# Reading a Binder Interface One Substitution at a Time: A Minibinder Against a CvfB Family Protein

## The target and its site

The target was a CvfB family protein from Bacillota; the sequence shown may be only one domain of it.

Target sequence: MKLGKTQKLMVQRKSAFGLFLSDLPGKREAADGQDVAEKSVLLPNRYVTESMTVGGELDVFVLRDSEDRLVATTRRPLIEVGEMGVLSVADVTKVGAFLHWGLEKDLFLPYDEQTRRIKRGDVVLVLAFIDRSGRIAATMRTNQAFRRPHHLQENDRVPGVVYAYTPEVGTFVLVDGKYNGRIAPSQQVGALRPGQEITARVQGIKPDGKIDLSMHSRAHETLRADARSIAQMLRANGGFLRVNDHSSPVEIRRLFGMSKAQFKRAVGRLLKERQIRLEEGGIRWQKTQSKKNIKK

The site combined greasy and charged surface. Strands supplied V169, F172 and A164, along with the basic residues R182, K206 and K210. Nearby loops added T115, R116, R117, R141 and N143, and a short helix contributed Y111. The binder was an 87-residue minibinder made of four helices joined by loops.

Starting binder sequence: FDLNAVPSEGVKEYVRSLLEALDEYLRERDRFPEEERERRFEARMERAEERAVARFPRDRESIRELYELLRRIVRPEDLYPVLNWLL

Co-folded model of the target and the binder:
Amino acid sequence: MKLGKTQKLMVQRKSAFGLFLSDLPGKREAADGQDVAEKSVLLPNRYVTESMTVGGELDVFVLRDSEDRLVATTRRPLIEVGEMGVLSVADVTKVGAFLHWGLEKDLFLPYDEQTRRIKRGDVVLVLAFIDRSGRIAATMRTNQAFRRPHHLQENDRVPGVVYAYTPEVGTFVLVDGKYNGRIAPSQQVGALRPGQEITARVQGIKPDGKIDLSMHSRAHETLRADARSIAQMLRANGGFLRVNDHSSPVEIRRLFGMSKAQFKRAVGRLLKERQIRLEEGGIRWQKTQSKKNIKK
Amino acid sequence: FDLNAVPSEGVKEYVRSLLEALDEYLRERDRFPEEERERRFEARMERAEERAVARFPRDRESIRELYELLRRIVRPEDLYPVLNWLL
């Protein structure tokens, strides 16, 4: 029987306080976890249903109560031991913080496990672990808990939760509950804040498993690169190029290395952003545009 | 400074020194008035930068660029995700 894990247990007997559960009699030995000395655990009456009969099996999460007694619940915590999550702070005391865990009892975050000042209502990235006293706790010291993705590829879309935001360096994301991700400021769409759930595109995966993320679509990134290329060519050629929507696909590919469709979209973006204007026979670079120039 | 680049040994040593200083700052934070806490950590940052530059002179420019980036972050507590990203 494992502390801090949802597991299948057998109903051994009923009591006035609920059901006493034990390990299954078979050879279903789980991978390493936090073994406990107790041979049975109480599922309190508030979780018991009529379908739960002696000799039956049920999935329960096993934890300790405030008196250090082993107790089971049919509810699922937001994170189990060995998992990371972005959790909200329910309360703060002199000895630590209490995090909303998805159970009736909060997850304790000791003062010494905090990497910053914590106040009620904050959201924090934590790992659930078993402390030296055999109790379930949280830690914000998560640098060693991130895993390497093995099946993720460039351009995959992945779910994540924002765990930090710094304007100068970007947005840090817990990807799929396991991986460390970052959205650079240029790759972000809209405001992001800790606790926010997002879906982002994998831009790249570093050898150590860190993930560069983007909120831009693959098509949007190509469009930005194409627009930047046109702008650079304009500036290198005195601010004017003799090309437009009527130029041949061959000429566009020769000048810019892009299709005519890519060129049209990139020029459209530059026009919308007022970085260029159309002139007879070509396009012209603009650095700054006053509202009065619109009438031209 | 490029957060997507592979950090040099001098940059890595600077980051390790800052993580140690951050841990020490967090242990001490309640002993000092709140107004002094950031200034005390900035002093630790500067000393860590100077040591890293002296030990890894070939990395001086990158260490100083990183130092300047990190000091623009408003609170020392906000450094933890950035420092872990660099290691």

Every structure, contact and change in binding described here was computed, not measured. Each step altered the parent sequence, meaning the best design so far, and was judged against it.

## The N-terminal loop and the last helix

The first step combined L3→Q in the N-terminal loop with W85→Q in helix 4. Our calculations indicated that L3→Q/W85→Q disfavored complex formation with the target, so the parent sequence stayed as it was. L3 had packed on the target's V169 and R182, while W85 had covered F172, N180, G181, R182, K206 and K210. Q3 kept only V169, though its backbone gained a hydrogen bond to K206. Q85 kept F172, R182 and K210 and bonded to N180. The likely cost was lost hydrophobic and aromatic surface, but the pair could not say which position mattered more.

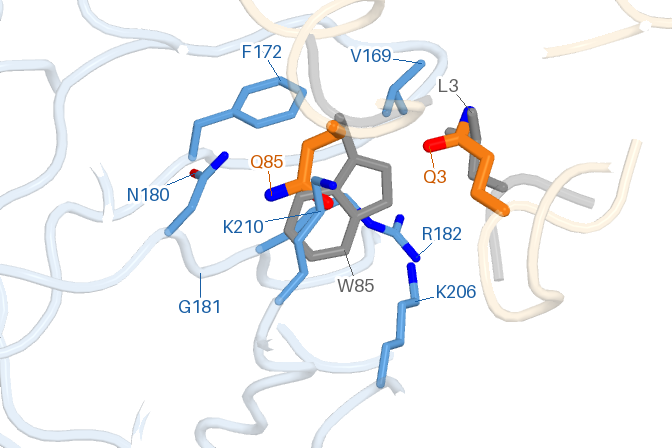
Close-up of L3→Q/W85→Q near target residues V169, F172, N180, G181, R182, K206 and K210, with the old side chains gray, the new ones orange and the target's residues blue. Dashes in these pictures mark polar contacts in a single prediction; the text follows the consensus of the predictions, so the two can differ.

The second step joined E77→Q, in the loop before helix 4, to V82→W within that helix. Following E77→Q/V82→W, the complex showed essentially unchanged predicted binding, and the parent sequence was kept. Q77 still packed on the target's R116, as E77 had, and W82 touched the same V169 and F172 as V82. With the contacts so well preserved, a neutral result was unsurprising, although opposing effects could have cancelled.

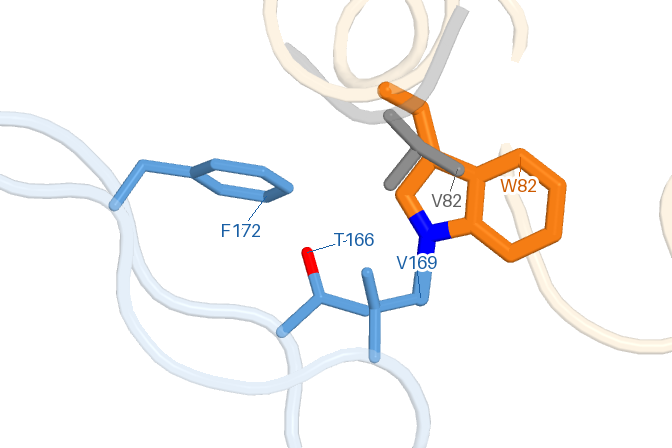
Close-up of V82→W near target residues T166, V169 and F172.

## The N-terminal loop and the first two helices

Next came N4→D alone. The N4→D variant's predicted affinity for the target decreased sharply, and the parent sequence was retained. N4 had hydrogen-bonded to the target's R182 through its side chain and to K206 through its backbone. With D4, the model found no binding arrangement it could trust. An acid beside two basic residues should have been attractive on charge alone, so the old contacts did not explain the loss.

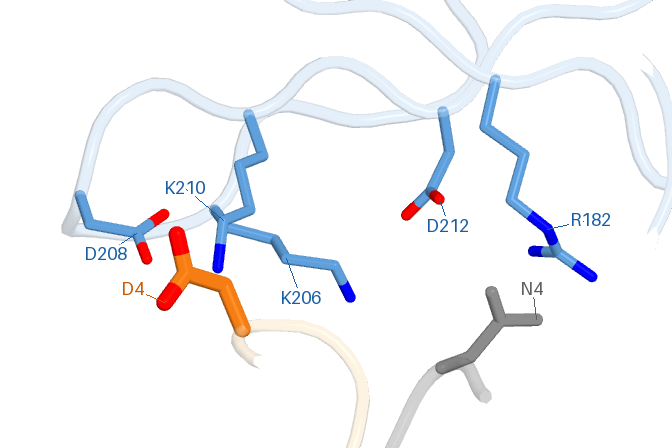
Close-up of N4→D, laid onto the earlier design's pose, near target residues R182, K206, D208, K210 and D212.

The fourth step tested L26→M in helix 1. If L26→M were introduced into the binder, binding to the target was expected to weaken greatly, so the parent sequence again stood. L26 had packed on the target's T115, and the variant gave no reliable placement from which to read new contacts. Methionine is also hydrophobic and similar in size, so simple chemistry did not account for so large a drop.

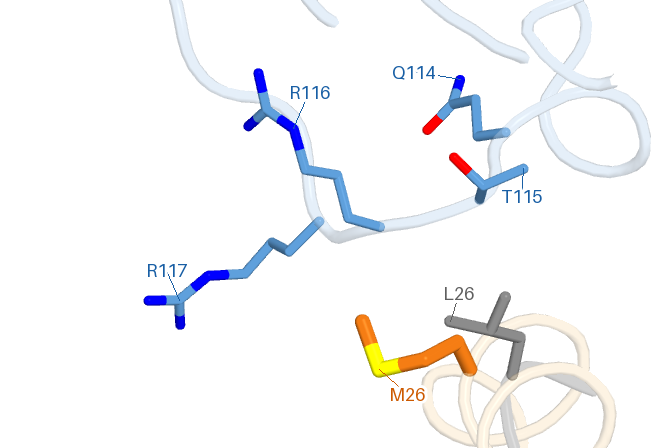
Close-up of L26→M, laid onto the earlier design's pose, near target residues Q114, T115, R116 and R117.

The fifth step paired N4→S with E34→D in helix 2. It seemed from the predictions that N4→S/E34→D, placed in this parent sequence, was strongly unfavorable to binding, and the pair was not carried forward. N4 had held R182 and K206 as before, while E34 had formed a salt bridge with the target's R117. No dependable complex was modelled for the variant. Serine remained polar and aspartate remained acidic, so the reason was unclear.

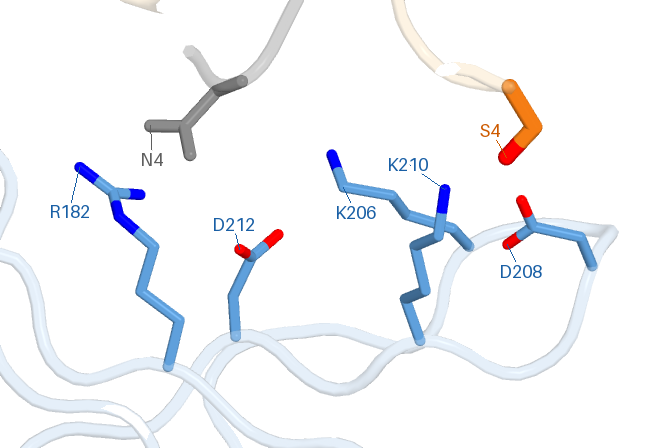
Close-up of N4→S, laid onto the earlier design's pose, near target residues R182, K206, D208, K210 and D212.

## The loop before helix 4 and the C-terminal end

The sixth step returned to position 77 with E77→I. For binding to the target, E77→I was predicted to be beneficial, and it became part of the parent sequence. Both side chains packed on the target's R116, and W85 no longer packed on K206. Glutamate would ordinarily suit an arginine neighbor, so charge did not explain the gain. A greasy side chain may simply have fitted this position better.

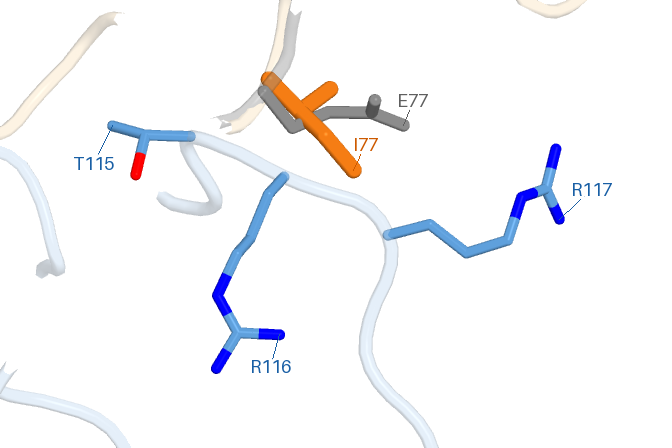
Close-up of E77→I near target residues T115, R116 and R117.

With I77 in place, the seventh step combined L69→Y in helix 3 with L87→Y at the C-terminus. Our calculations indicated that L69→Y/L87→Y disfavored complex formation with the target, and the parent sequence was unchanged. Both leucines had made only marginal contact, L69 with E168 and V169, L87 with N143, D208 and K210. Y69 packed more firmly on V169, and Y87 grazed Q144 and K210. Elsewhere, however, the binder's R72 lost its salt bridge with E168 and I73 lost its packing on T166. Those losses may have outweighed the gain, but the two tyrosines were not separated.

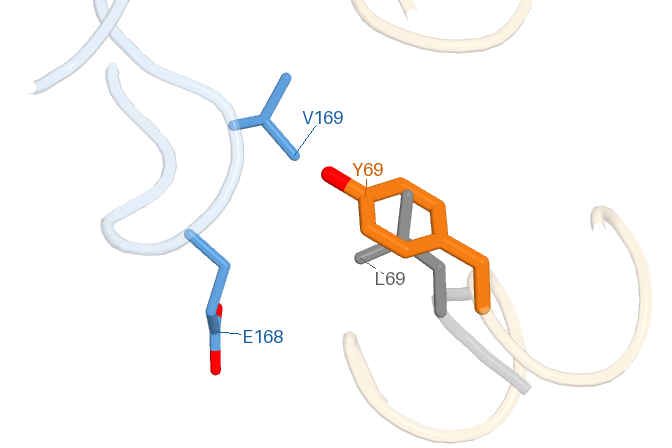
Close-up of L69→Y near target residues E168 and V169.

The eighth step placed an acid at the tryptophan position, W85→D. Following W85→D, the complex showed severely impaired predicted binding, and W85 was kept. In the parent sequence it packed on F172, N180, G181, R182 and K210, and its backbone hydrogen-bonded to K210. No trustworthy arrangement remained with D85. Aspartate could in principle have attracted the nearby basic residues, but it is far too small to replace the broad aromatic surface, which was probably the main loss.

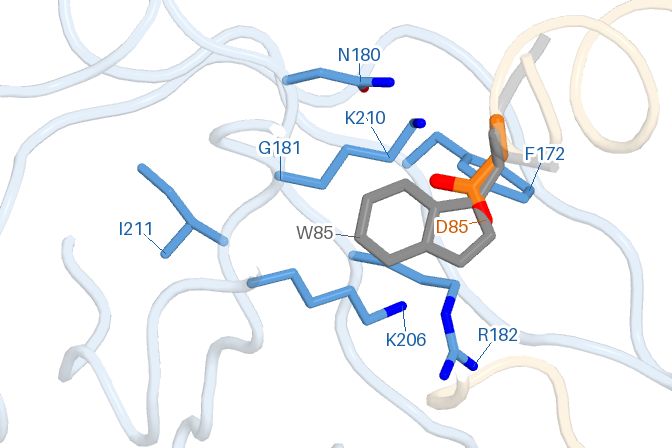
Close-up of W85→D near target residues F172, N180, G181, R182, K206, K210 and I211.

## Loop and helix positions around the rim

The ninth step was N4→A. The N4→A variant's affinity for the target was predicted to be maintained, which left the parent sequence in place. Alanine gave up the side-chain hydrogen bond to R182 but kept the backbone hydrogen bond to K206. The side-chain bond therefore appeared to contribute little by itself.

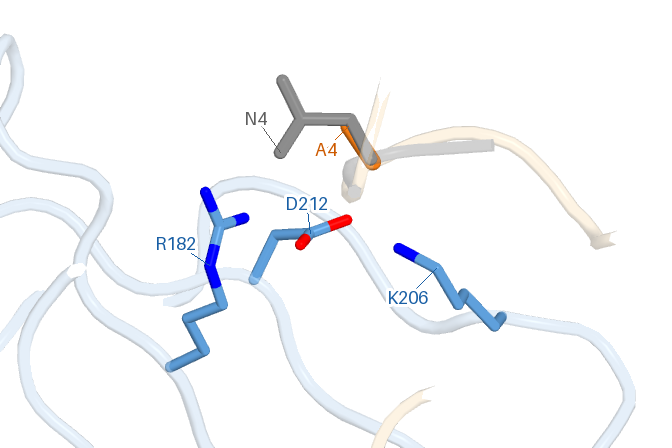
Close-up of N4→A near target residues R182, K206 and D212.

The tenth step changed two neighbors on helix 1, L26→G and R29→I. If L26→G/R29→I were introduced, binding to the target was expected to weaken, and the parent sequence was kept. L26 had packed on T115, whereas G26 made no lasting contact. R29 had packed on and hydrogen-bonded to the target's Y111, whereas I29 packed on R117 instead. Isoleucine cannot form that side-chain hydrogen bond, and glycine offers no side chain to pack, so either change could have contributed.

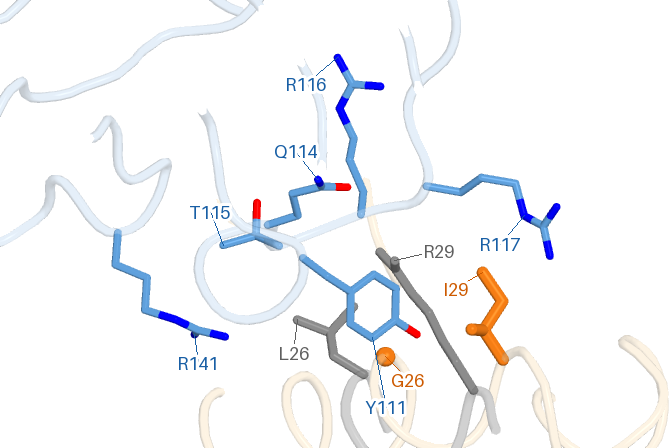
Close-up of L26→G/R29→I near target residues Y111, Q114, T115, R116, R117 and R141.

The eleventh step joined L26→A to N84→Q in helix 4. It seemed that L26→A/N84→Q was inconsequential for predicted binding, so neither substitution was adopted. A26 only brushed Q114. N84 had packed on N143, while the longer Q84 also packed on T142 and F146 and hydrogen-bonded to T142, Y163 and the backbone of N143. These new contacts may have compensated for the trimmed leucine, though the pair could not prove it.

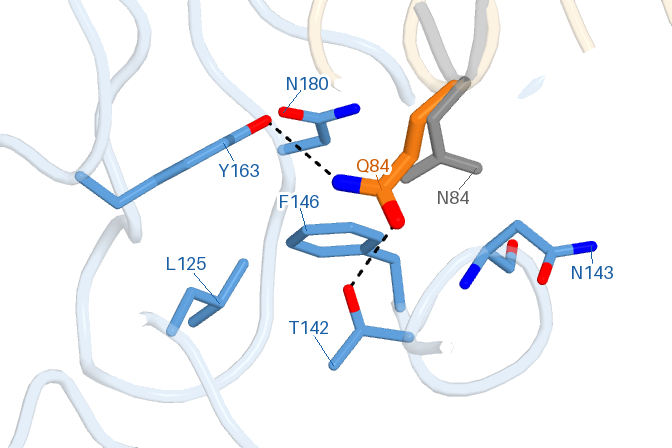
Close-up of N84→Q near target residues L125, T142, N143, F146, Y163 and N180.

The twelfth step combined F1→M at the N-terminus with I73→G in the loop after helix 3. For binding to the target, F1→M/I73→G was predicted to be neutral, and the parent sequence remained. Neither F1 nor M1 held a steady contact. I73 had packed on T166, while G73 scarcely met E168. The binder's V74 took over packing on T166, which may have softened the loss.

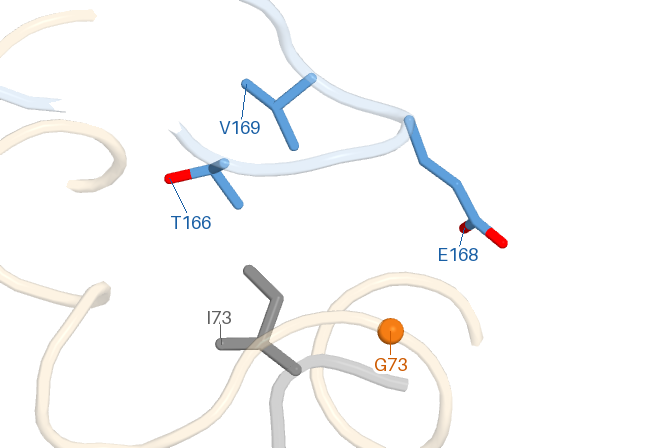
Close-up of I73→G near target residues T166, E168 and V169.

## Revisiting the loops and the helix 4 face

The thirteenth step paired L3→Q with D30→S, in the loop after helix 1. Our calculations indicated that L3→Q/D30→S disfavored complex formation with the target, and the parent sequence held. Q3 still packed on V169 and gained hydrogen bonds to R182 and to the backbone of E168. D30 had touched Y111 only lightly, and S30 lost even that. Polar bonds at position 3 evidently did not rescue the pair, perhaps because leucine suited V169 better.

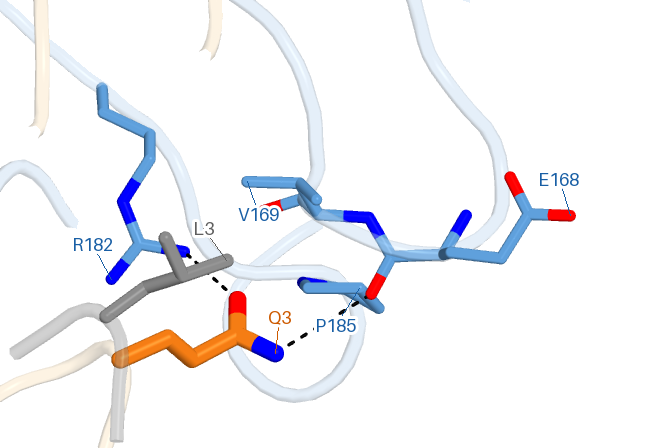
Close-up of L3→Q near target residues E168, V169, R182 and P185.

The fourteenth step tested V82→Y alone. Following V82→Y, the complex showed impaired predicted binding, and V82 was retained. Y82 kept V169 and F172 and added T166, yet R72 lost its salt bridge with E168 and I73 its packing on T166. More contact at the substituted position did not mean better binding, and the contacts did not settle why.

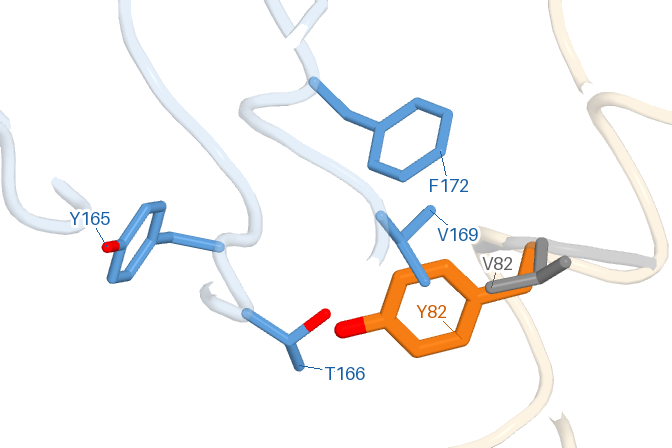
Close-up of V82→Y near target residues Y165, T166, V169 and F172.

The fifteenth step repeated N4→S/E34→D, now in the parent sequence containing I77. The N4→S/E34→D variant's predicted affinity for the target increased, and both substitutions were carried forward. S4 preserved N4's bonds to R182 and K206. E34 had made no steady contact in this parent, whereas D34 formed a salt bridge with R117. The binder's D78 also hydrogen-bonded to T115 and packed on R116. The acid–base pairing was a plausible source of the gain, but the substitutions were not separated. The same pair had failed badly beside E77, and whether I77 or uncertainty in the modelling caused the reversal remained unknown.

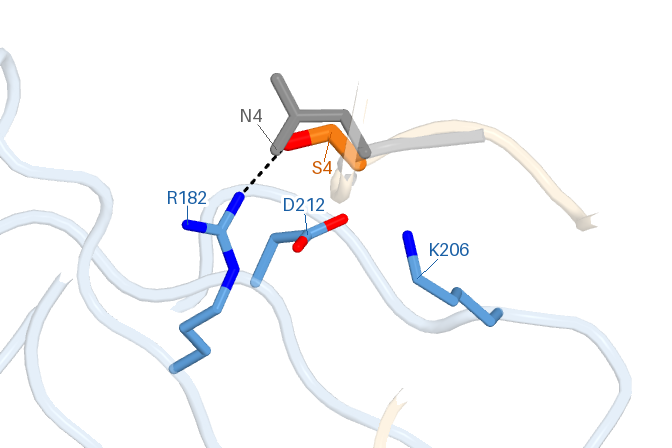
Close-up of N4→S near target residues R182, K206 and D212.

## The finished interface

The best design overall carried N4→S, E34→D and E77→I, and was predicted to bind far better than the starting binder.

Final binder sequence: FDLSAVPSEGVKEYVRSLLEALDEYLRERDRFPDEERERRFEARMERAEERAVARFPRDRESIRELYELLRRIVRPIDLYPVLNWLL

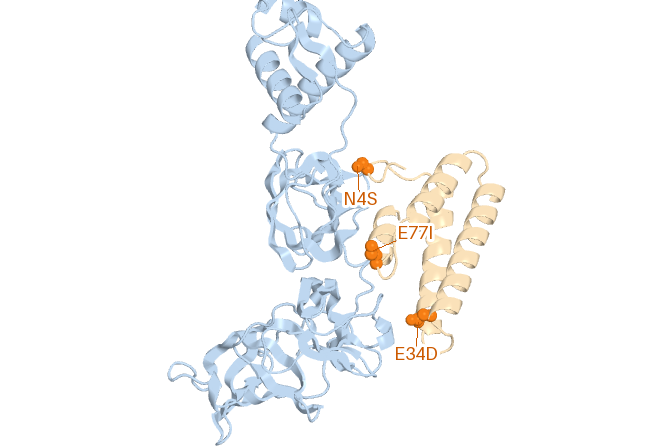
The whole final complex, with the target pale blue, the binder pale orange and the side chains that differ from the start shown as orange spheres.

## What this target wants from a binder

The predictions favored a large aromatic side chain at position 85, where tryptophan covered F172 and the strand residues around it. Aspartate there was strongly disfavored, and glutamine lost in a pair. Hydrophobic residues were also favored at position 3, against V169, although L3→Q was only ever tested with a partner. At position 82, valine was the safe choice: tyrosine weakened binding, while tryptophan was tolerated alongside E77→Q.

Position 77 favored isoleucine over glutamate. Position 4 accepted alanine, and serine in the final background, but not aspartate in the starting one; its backbone bond to K206 persisted in every variant with a readable pose. An acid at position 34 could meet R117, with aspartate favored once I77 was present.

On helix 1, keeping L26 and R29 was the cautious course. Methionine at 26 did badly in the starting background, and losing both side chains together weakened binding, yet alanine at 26 was tolerated beside N84→Q. Position 84 appeared to accept either amide.

The predictions advised against trading W85 for a small or polar residue, and against judging a substitution by its number of contacts. They also favored retesting a failed substitution when its surroundings change.